# An antibody Fv against a Bacillaceae monooxygenase

The starting design is an antibody Fv, a pair of heavy and light variable domains, with no well-defined placement on its target, an antibiotic biosynthesis monooxygenase from Bacillaceae. All structures and effects on binding described here come from computer modelling, not measurement.

Target sequence: MIITTFRIAVPEENAVGFEQKFSNRSKLVDQAPGFISFKLLKTKTTAGLEYILLTEWESREDHENWVRSRAHSKIHEAKTHNPLPGGITEVFEIICN

Starting design: VH: EVQLQQSGPELVKPGASVKMSCKASGYSITDGAMHWVKQKPGQGLEWIGYIKPKVDTIKYNEKFKGKATLTSDKSSSTAYMELSSLTSEDSAVYYCARGSSLNYWGQGTLVTVSA VL: DIVMTQSPATLSVTPGDRVSLSCRASQSVINFVHWYRQKSHESPRLLIKYASTLASGIPSRFSGSGSGSDFTLSINSVEPEDVGVYYCQNIGIGPVTFGSGTKLEIK

Predicted structure:
Amino acid sequence: MIITTFRIAVPEENAVGFEQKFSNRSKLVDQAPGFISFKLLKTKTTAGLEYILLTEWESREDHENWVRSRAHSKIHEAKTHNPLPGGITEVFEIICN
Amino acid sequence: EVQLQQSGPELVKPGASVKMSCKASGYSITDGAMHWVKQKPGQGLEWIGYIKPKVDTIKYNEKFKGKATLTSDKSSSTAYMELSSLTSEDSAVYYCARGSSLNYWGQGTLVTVSA
Amino acid sequence: DIVMTQSPATLSVTPGDRVSLSCRASQSVINFVHWYRQKSHESPRLLIKYASTLASGIPSRFSGSGSGSDFTLSINSVEPEDVGVYYCQNIGIGPVTFGSGTKLEIK
Repeated sequence: MIITTFRIAVPEENAVGFEQKFSNRSKLVDQAPGFISFKLLKTKTTAGLEYILLTEWESREDHENWVRSRAHSKIHEAKTHNPLPGGITEVFEIICN
Repeated sequence: EVQLQQSGPELVKPGASVKMSCKASGYSITDGAMHWVKQKPGQGLEWIGYIKPKVDTIKYNEKFKGKATLTSDKSSSTAYMELSSLTSEDSAVYYCARGSSLNYWGQGTLVTVSA
Repeated sequence: DIVMTQSPATLSVTPGDRVSLSCRASQSVINFVHWYRQKSHESPRLLIKYASTLASGIPSRFSGSGSGSDFTLSINSVEPEDVGVYYCQNIGIGPVTFGSGTKLEIK
């Protein structure tokens, strides 16, 4: 099992809208093969407000195939959409629980 | 070792309901989806649905909406399927299977619907 | 619903033969296809995941290929233990669907 994180800075004036985006979040990732769970984490740093989208997967392969399928779907879907601007994705192996 | 142990065979009358179990050992059912699959004798595999207990998500094949009900008990690491309004068309082996690639399967529960 | 069409329905072979089993999806499923073998009176066993990745503990004589809507399971040199019914499975965002199966028999 693995943990993936997507870390992104969000201006405080946008925080409510950003959090509401995930309160009834899309079922797309929840339906993905290998998806286990999702958490939205928030913290304040000296540089501002930061969020982490923390996702648990059965395997690295399941996460990689989900990413690949999302890239493919964007090619075939409508061109106008609001993707999350620049953030950092990291992948972690779970060593202990 | 990871194992899925299903409840024993059921002989039931038409119109009745049956509830079968699938107990996970060696891991928790909160670690992914539990799928249910039907196989009539000598026939192929038919997907019923899945339950993802950690995020309270259930998805059914439309053919089985109203026929099958999926539940789970996280504390006992057990998934359940109830079949209602049984007919002879429901006579089959029912499997639970887990993982994104269905890499773990229970031994199956035989349901026989007989007048 | 995505229909998975398998061919042939039955394949009779001699041990050592090289065989190919076909699976066609009614729509593109990218690479979201798994392959299983079910021996008589047993639960299905995963052979190939995501069209081409060999599952753990599966002999290297098994391989998978294809993408989009056309997929192939290959057995380089059939052994007697390979007798059974082979299913392909769509695992995409839509409902999970299985093919009708290909029965592999030894002559």

Numbering runs sequentially along each chain and follows no antibody scheme. Binder residues are marked heavy or light. Each step is made from, and compared with, the best design so far, called the template.

## Heavy and light loops and the light framework

Step 1 puts tyrosine in place of heavy Asp31 and glycine in place of heavy Ser100. The variant is expected to bind about as well as the template. Adding a ring to CDR-H1 while trimming CDR-H3 leaves the placement unresolved, and neither change is kept.

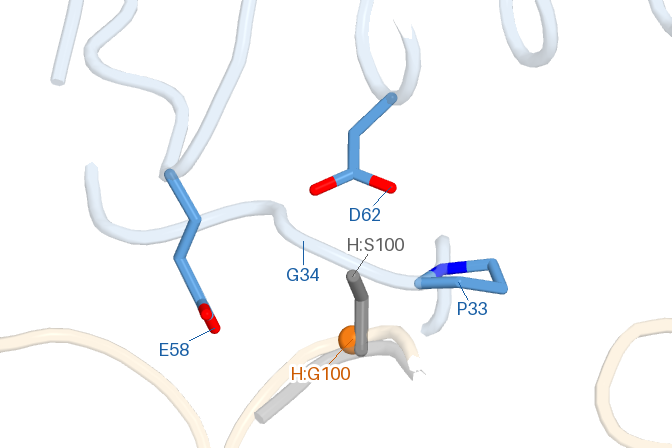
Glycine in place of heavy Ser100, with the old residue gray, the new one orange, and target Pro33, Gly34, Glu58 and Asp62 blue. Only one of the repeated predictions is pictured each time, with dashes for its possible hydrogen bonds; the text goes by what most predictions agree on, which may be fewer bonds.

Step 2, with threonine in place of light Ile30 and leucine in place of light Tyr50, is expected to give a weaker binder. It gives up some hydrophobic surface and an aromatic hydroxyl, but neither design docks reliably enough to show which matters.

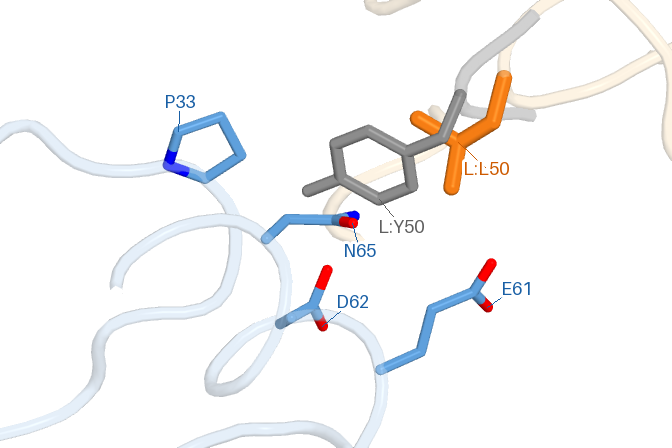
Leucine in place of light Tyr50, beside target Pro33, Glu61, Asp62 and Asn65.

Step 3 combines glutamine in place of heavy Lys54, glutamine in place of light Asn31 and lysine in place of light Thr53. Predicted binding is essentially unchanged. Contacts do emerge: light Gln31 hydrogen-bonds to target Asn65, light Lys53 forms a salt bridge with target Glu61, and heavy Gln54 grazes target Ile36 and Ser37. They bring no net gain, so the template stays.

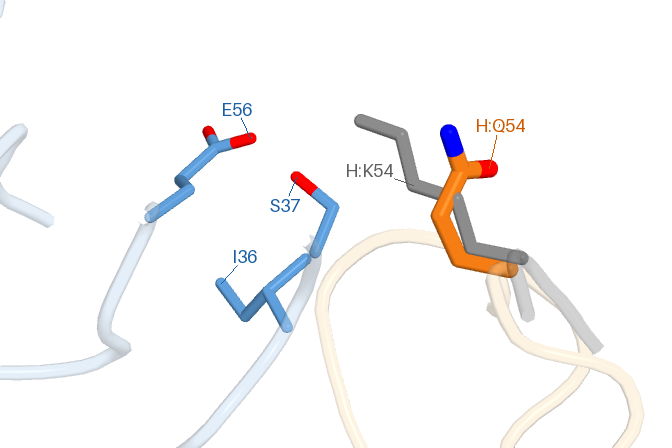
Glutamine in place of heavy Lys54, near target Ile36, Ser37 and Glu56.

In step 4, asparagine in place of heavy Ser100 is expected to make a weaker binder. There is no dependable pose to explain this, though the position may have little tolerance for a side chain larger than serine.

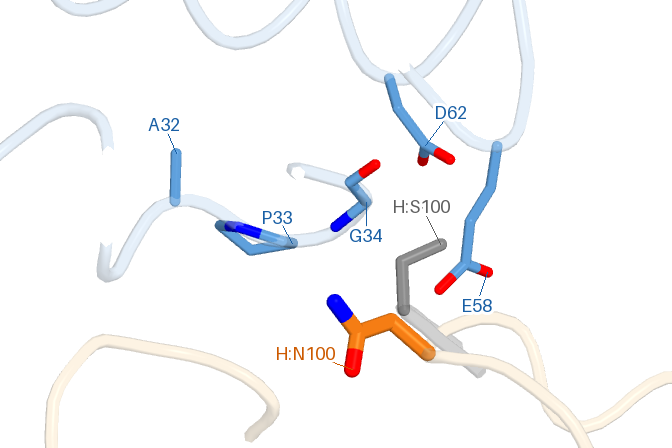
Asparagine in place of heavy Ser100, with target Pro33, Gly34, Glu58 and Asp62.

Step 5 tries tyrosine in place of light Lys49, in the framework, and expected binding stays about level. Trading the charge for a ring does not settle the placement, and lysine is retained.

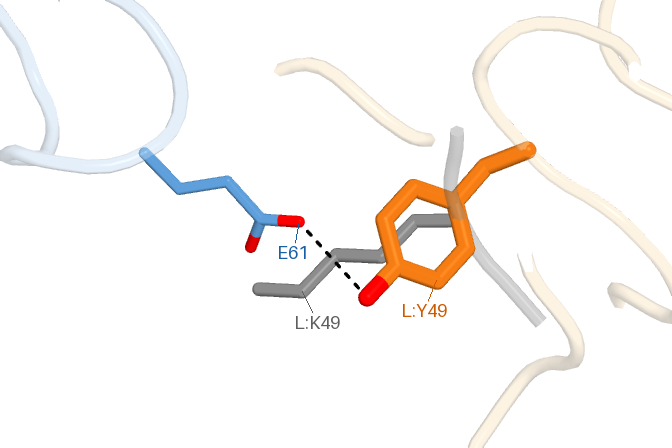
Tyrosine in place of light Lys49, next to target Glu61.

Step 6 introduces serine in place of heavy Asp31 and leucine in place of light Ile93. This design is expected to be a stronger binder and becomes the template. The Fv now takes a defined position, with heavy Ser31 against target Met1 and light Leu93 against target Leu28. Removing a negative charge may help on a surface that includes target Glu56, Glu58, Glu61 and Asp62, but the two replacements cannot be credited separately.

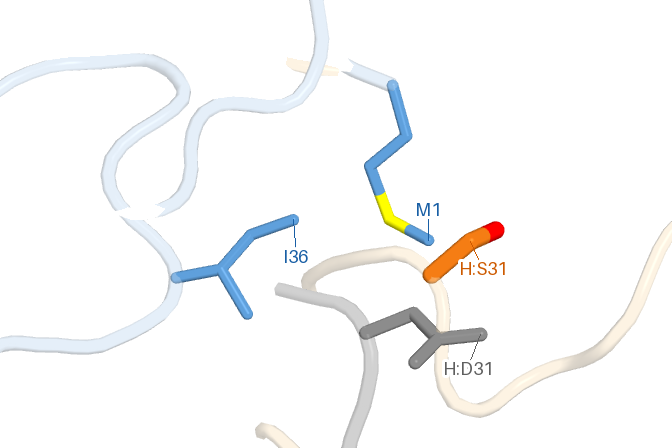
Serine in place of heavy Asp31, with target Met1 and Ile36.

## The acidic patch and the loop around target Pro33

Step 7 sets isoleucine in place of heavy Lys54 and phenylalanine in place of heavy Ser100. A much weaker binder is expected. In the template, heavy Lys54 forms a salt bridge with target Glu56. Heavy Ser100 rests on target Pro33, makes a backbone hydrogen bond with target Glu58 and also bonds to target Asp62. The variant loses its defined placement, plausibly because hydrophobic side chains cannot serve as partners for those carboxylates.

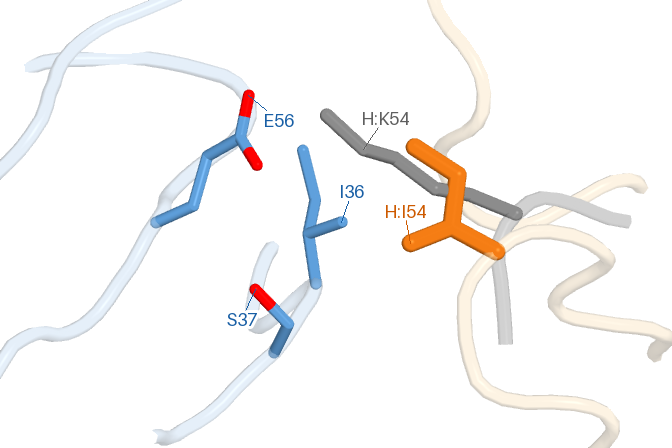
Isoleucine in place of heavy Lys54, near target Ile36, Ser37 and Glu56.

Step 8 has glutamate in place of heavy Lys54, phenylalanine in place of light Ile91 and proline in place of light Leu93, and is expected to yield a weaker binder. No clear pose remains. Glutamate would face a like charge at target Glu56, while the light replacements may disturb the packing of Ile91 on target Pro33 and of Leu93 on target Leu28.

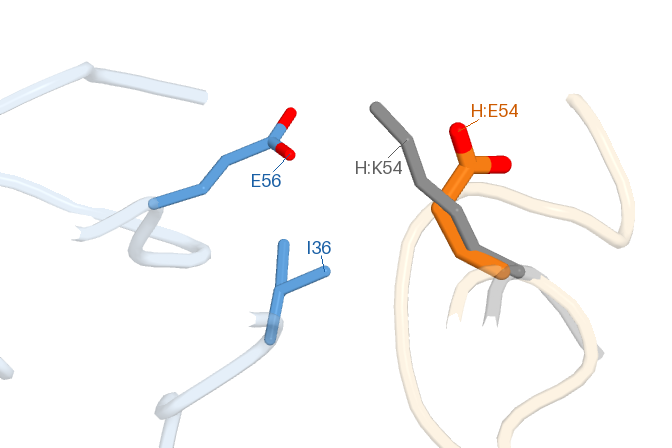
Glutamate in place of heavy Lys54, overlaid on the template's pose with target Ile36 and Glu56.

With alanine in place of heavy Gly32 and arginine in place of heavy Ser100, the step 9 design is expected to be a far weaker binder. It no longer docks reliably. The glycine only brushes target Ile36 and Glu58, whereas the serine is closely engaged, so the long arginine is the likelier cause.

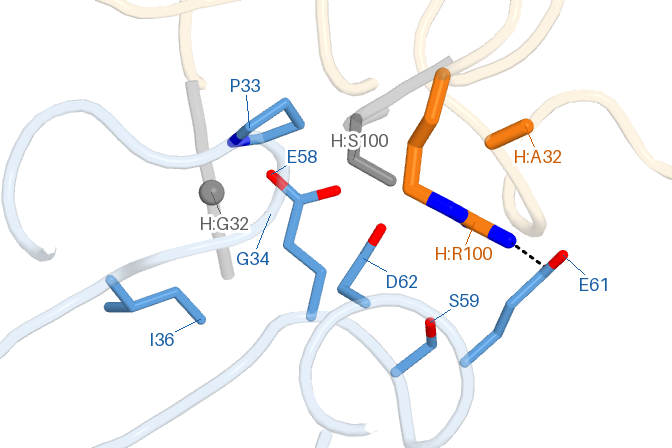
Arginine in place of heavy Ser100 and alanine in place of heavy Gly32, with target Pro33, Ile36, Glu58 and Asp62.

Step 10 puts glutamine in place of heavy Lys52 and aspartate in place of light Tyr50. Predicted binding is much weaker, and the placement becomes uncertain. In the template, heavy Lys52 hydrogen-bonds to the backbone of target Asp30 and Phe35, while light Tyr50 lies against target Pro33 and Asn65 and bonds to target Asp62. Glutamine may not reach as far, and aspartate would bring a negative charge to an acidic area.

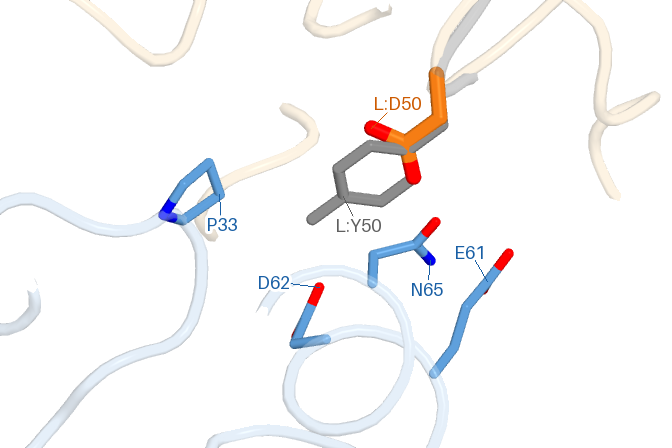
Aspartate in place of light Tyr50, overlaid on the template's pose with target Pro33, Glu61, Asp62 and Asn65.

Step 11 uses arginine in place of each of heavy Lys54, light Phe32 and light Gly94. The result is expected to be a comparable binder and is not carried forward. Heavy Arg54 preserves the salt bridge to target Glu56. Light Arg32 keeps the contact with target Pro33 but loses target Ser69, and light Arg94 only skims target Asp30 and Gln31. Extra positive charge apparently adds little without a close partner.

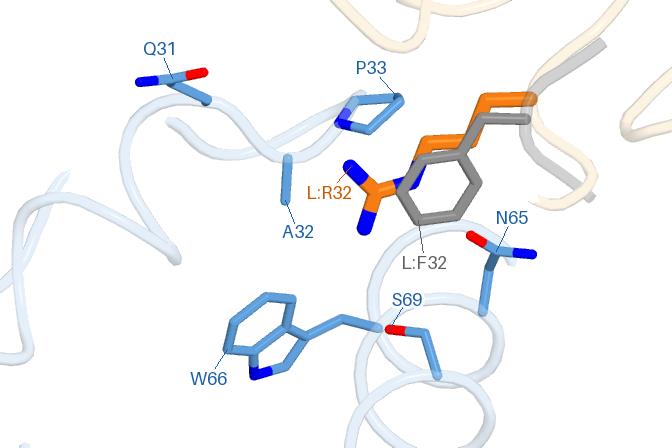
Arginine in place of light Phe32, among target Pro33, Asn65, Trp66 and Ser69.

In step 12, proline in place of heavy Val55 and asparagine in place of light Gly94 are expected to produce a much weaker binder. The old contacts hardly explain the loss of a settled pose, since the valine just reaches target Ile36 and Ser37, and the glycine just reaches target Gln31. Proline may distort the CDR-H2 backbone.

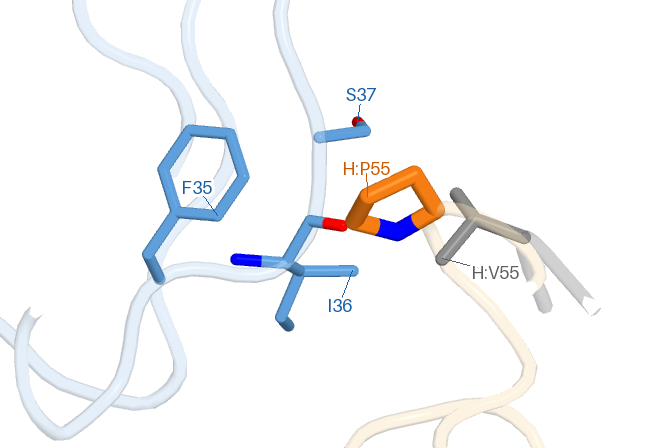
Proline in place of heavy Val55, overlaid on the template's pose with target Phe35, Ile36 and Ser37.

Step 13 pairs glutamate in place of heavy Gly99 with glycine in place of light Leu93. This too is expected to be a far weaker binder, with no reliable placement. Heavy Gly99 lies at the edge of target Glu58, so an acid there may be repelled, and the light replacement removes the side chain that meets target Leu28.

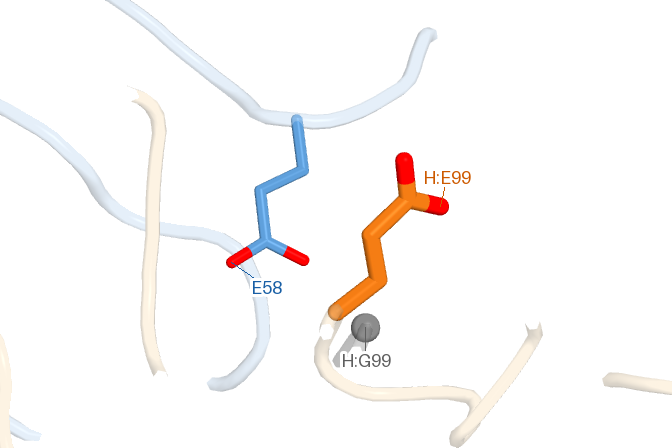
Glutamate in place of heavy Gly99, beside target Glu58.

## Around target Ser69, Pro33 and Glu58

Step 14 puts tyrosine in place of light Phe32. The design is expected to be a stronger binder and becomes the template. The ring still lies against target Pro33 and Ser69, and the residue now also hydrogen-bonds to that serine. The added hydroxyl probably helps by supplying a polar contact at no cost in packing.

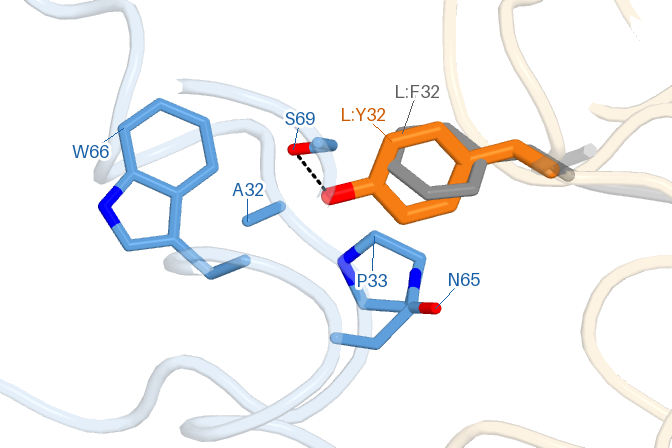
Tyrosine in place of light Phe32, among target Pro33, Asn65, Trp66 and Ser69.

Step 15, with aspartate in place of heavy Ser28 and asparagine in place of light Ile91, is expected to give a weaker binder. Heavy position 28 has no lasting target contact in either form, and light Asn91 retains little of the isoleucine's packing on target Pro33. Heavy Ala33 loses its backbone bond to target Glu58, and light Lys49 its packing on target Glu61. Heavy Lys52 trades a bond to the backbone of target Phe35 for bonds to that of target Asp30 and Ala32, while heavy Lys54 settles against target Ser37. Together these changes suggest a less favorable seating.

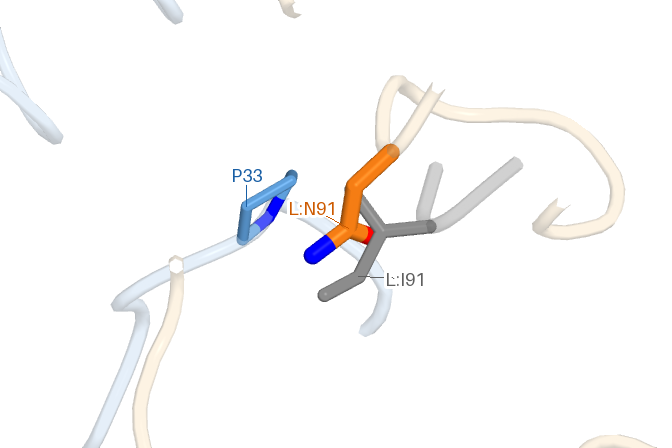
Asparagine in place of light Ile91, next to target Pro33.

Step 16 repeats aspartate in place of heavy Ser28 and asparagine in place of light Ile91, adding alanine in place of heavy Gly32. A stronger binder is expected, and all three enter the template. Heavy Ala32 presses on target Glu58, which glycine scarcely reaches. Light Asn91 now packs against target Pro33, heavy Ser31 against target Met1 and heavy Lys54 against target Ile36. Only the alanine distinguishes this design from step 15, so it accounts for the gain in this setting, perhaps by filling a small gap. That also supports arginine as the problem in step 9.

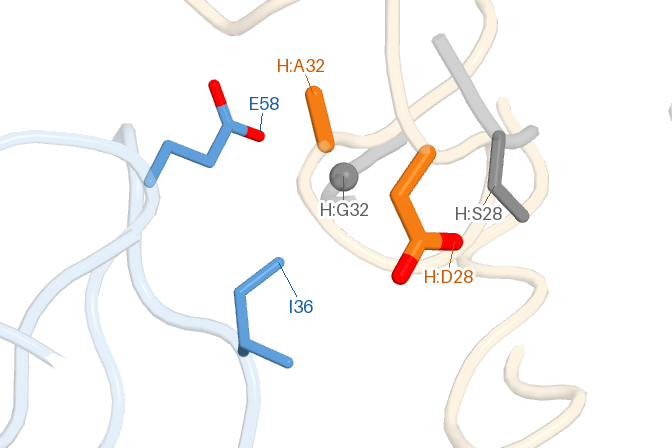
Alanine in place of heavy Gly32 and aspartate in place of heavy Ser28, with target Ile36 and Glu58.

Step 17 brings threonine in place of heavy Ile58 and leucine in place of light Gly92. The variant is expected to be a stronger binder, and both are kept. Neither new residue touches the target consistently, and the glycine's faint contact with target Pro33 disappears. Light Tyr32, however, exchanges its hydrogen bond to target Ser69 for bonds to the backbone of target Asn65 and Trp66. The benefit therefore seems indirect and cannot be assigned to either replacement.

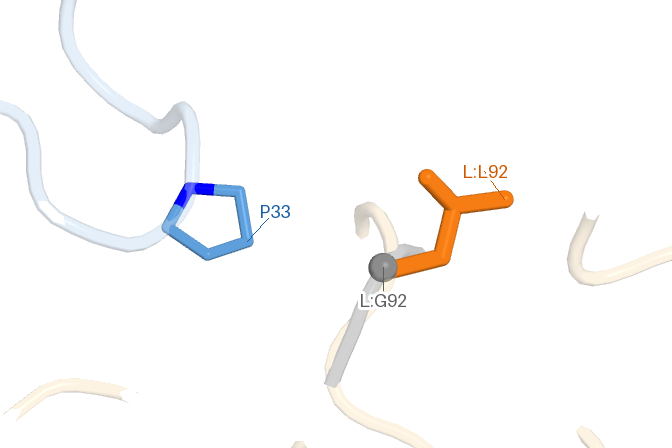
Leucine in place of light Gly92, with target Pro33.

Step 18 combines glutamine in place of heavy Lys59, arginine in place of heavy Gly99 and tyrosine in place of heavy Ser100. It is expected to make a weaker binder. Heavy position 59 remains in marginal contact with target Gln31, while heavy Arg99 leans on target Glu58 and bonds to its backbone. Heavy Tyr100 covers target Pro33 and Gly34 and keeps the backbone bond with target Glu58, but lacks the serine's bond to target Asp62. Light Lys49 also loses its packing on target Glu61. These losses may outweigh the added contact.

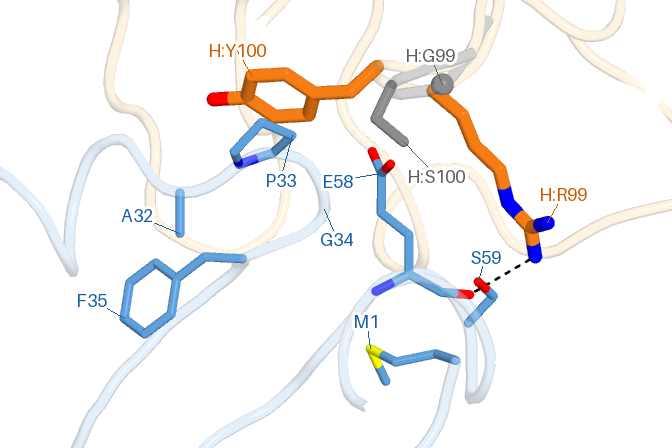
Tyrosine in place of heavy Ser100 and arginine in place of heavy Gly99, with target Pro33, Gly34 and Glu58.

## The interface as a whole

The best design comes from step 17 and is expected to be a much stronger binder than the start, with moderate confidence in its modelled interface. It carries heavy Asp28, Ser31, Ala32 and Thr58, and light Tyr32, Asn91, Leu92 and Leu93.

Final design: VH: EVQLQQSGPELVKPGASVKMSCKASGYDITSAAMHWVKQKPGQGLEWIGYIKPKVDTTKYNEKFKGKATLTSDKSSSTAYMELSSLTSEDSAVYYCARGSSLNYWGQGTLVTVSA VL: DIVMTQSPATLSVTPGDRVSLSCRASQSVINYVHWYRQKSHESPRLLIKYASTLASGIPSRFSGSGSGSDFTLSINSVEPEDVGVYYCQNNLLGPVTFGSGTKLEIK

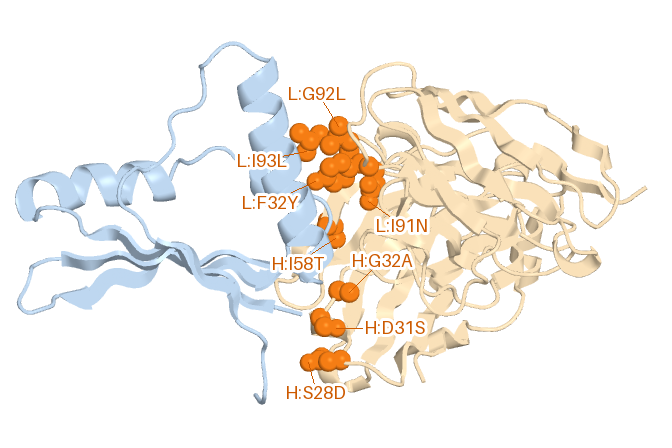
The final complex, with the target pale blue, the binder pale orange and side chains that differ from the start as orange spheres.

The predictions favor small residues around target Glu58: alanine at heavy 32, a backbone hydrogen bond from heavy Ala33, and serine at heavy 100, which also reaches target Asp62. Nearby, heavy Ser31 meets target Met1. Positive side chains are favored where they have a definite partner, with heavy Lys54 at target Glu56, light Lys49 at target Glu61, and heavy Lys52 at the backbone of target Asp30 and Phe35.

Along the target helix from Glu61 to Ser69, the predictions favor tyrosines at light 32 and 50, which combine packing with hydrogen bonds, supported by light Ile30 and Asn31. Light Tyr32, light Asn91 and heavy Ser100 share the packing on target Pro33. The predictions argue against side chains larger than serine at heavy 100. Less certainly, since each comes only in combination, they also argue against proline at heavy 55 and acids at heavy 54, heavy 99 or light 50.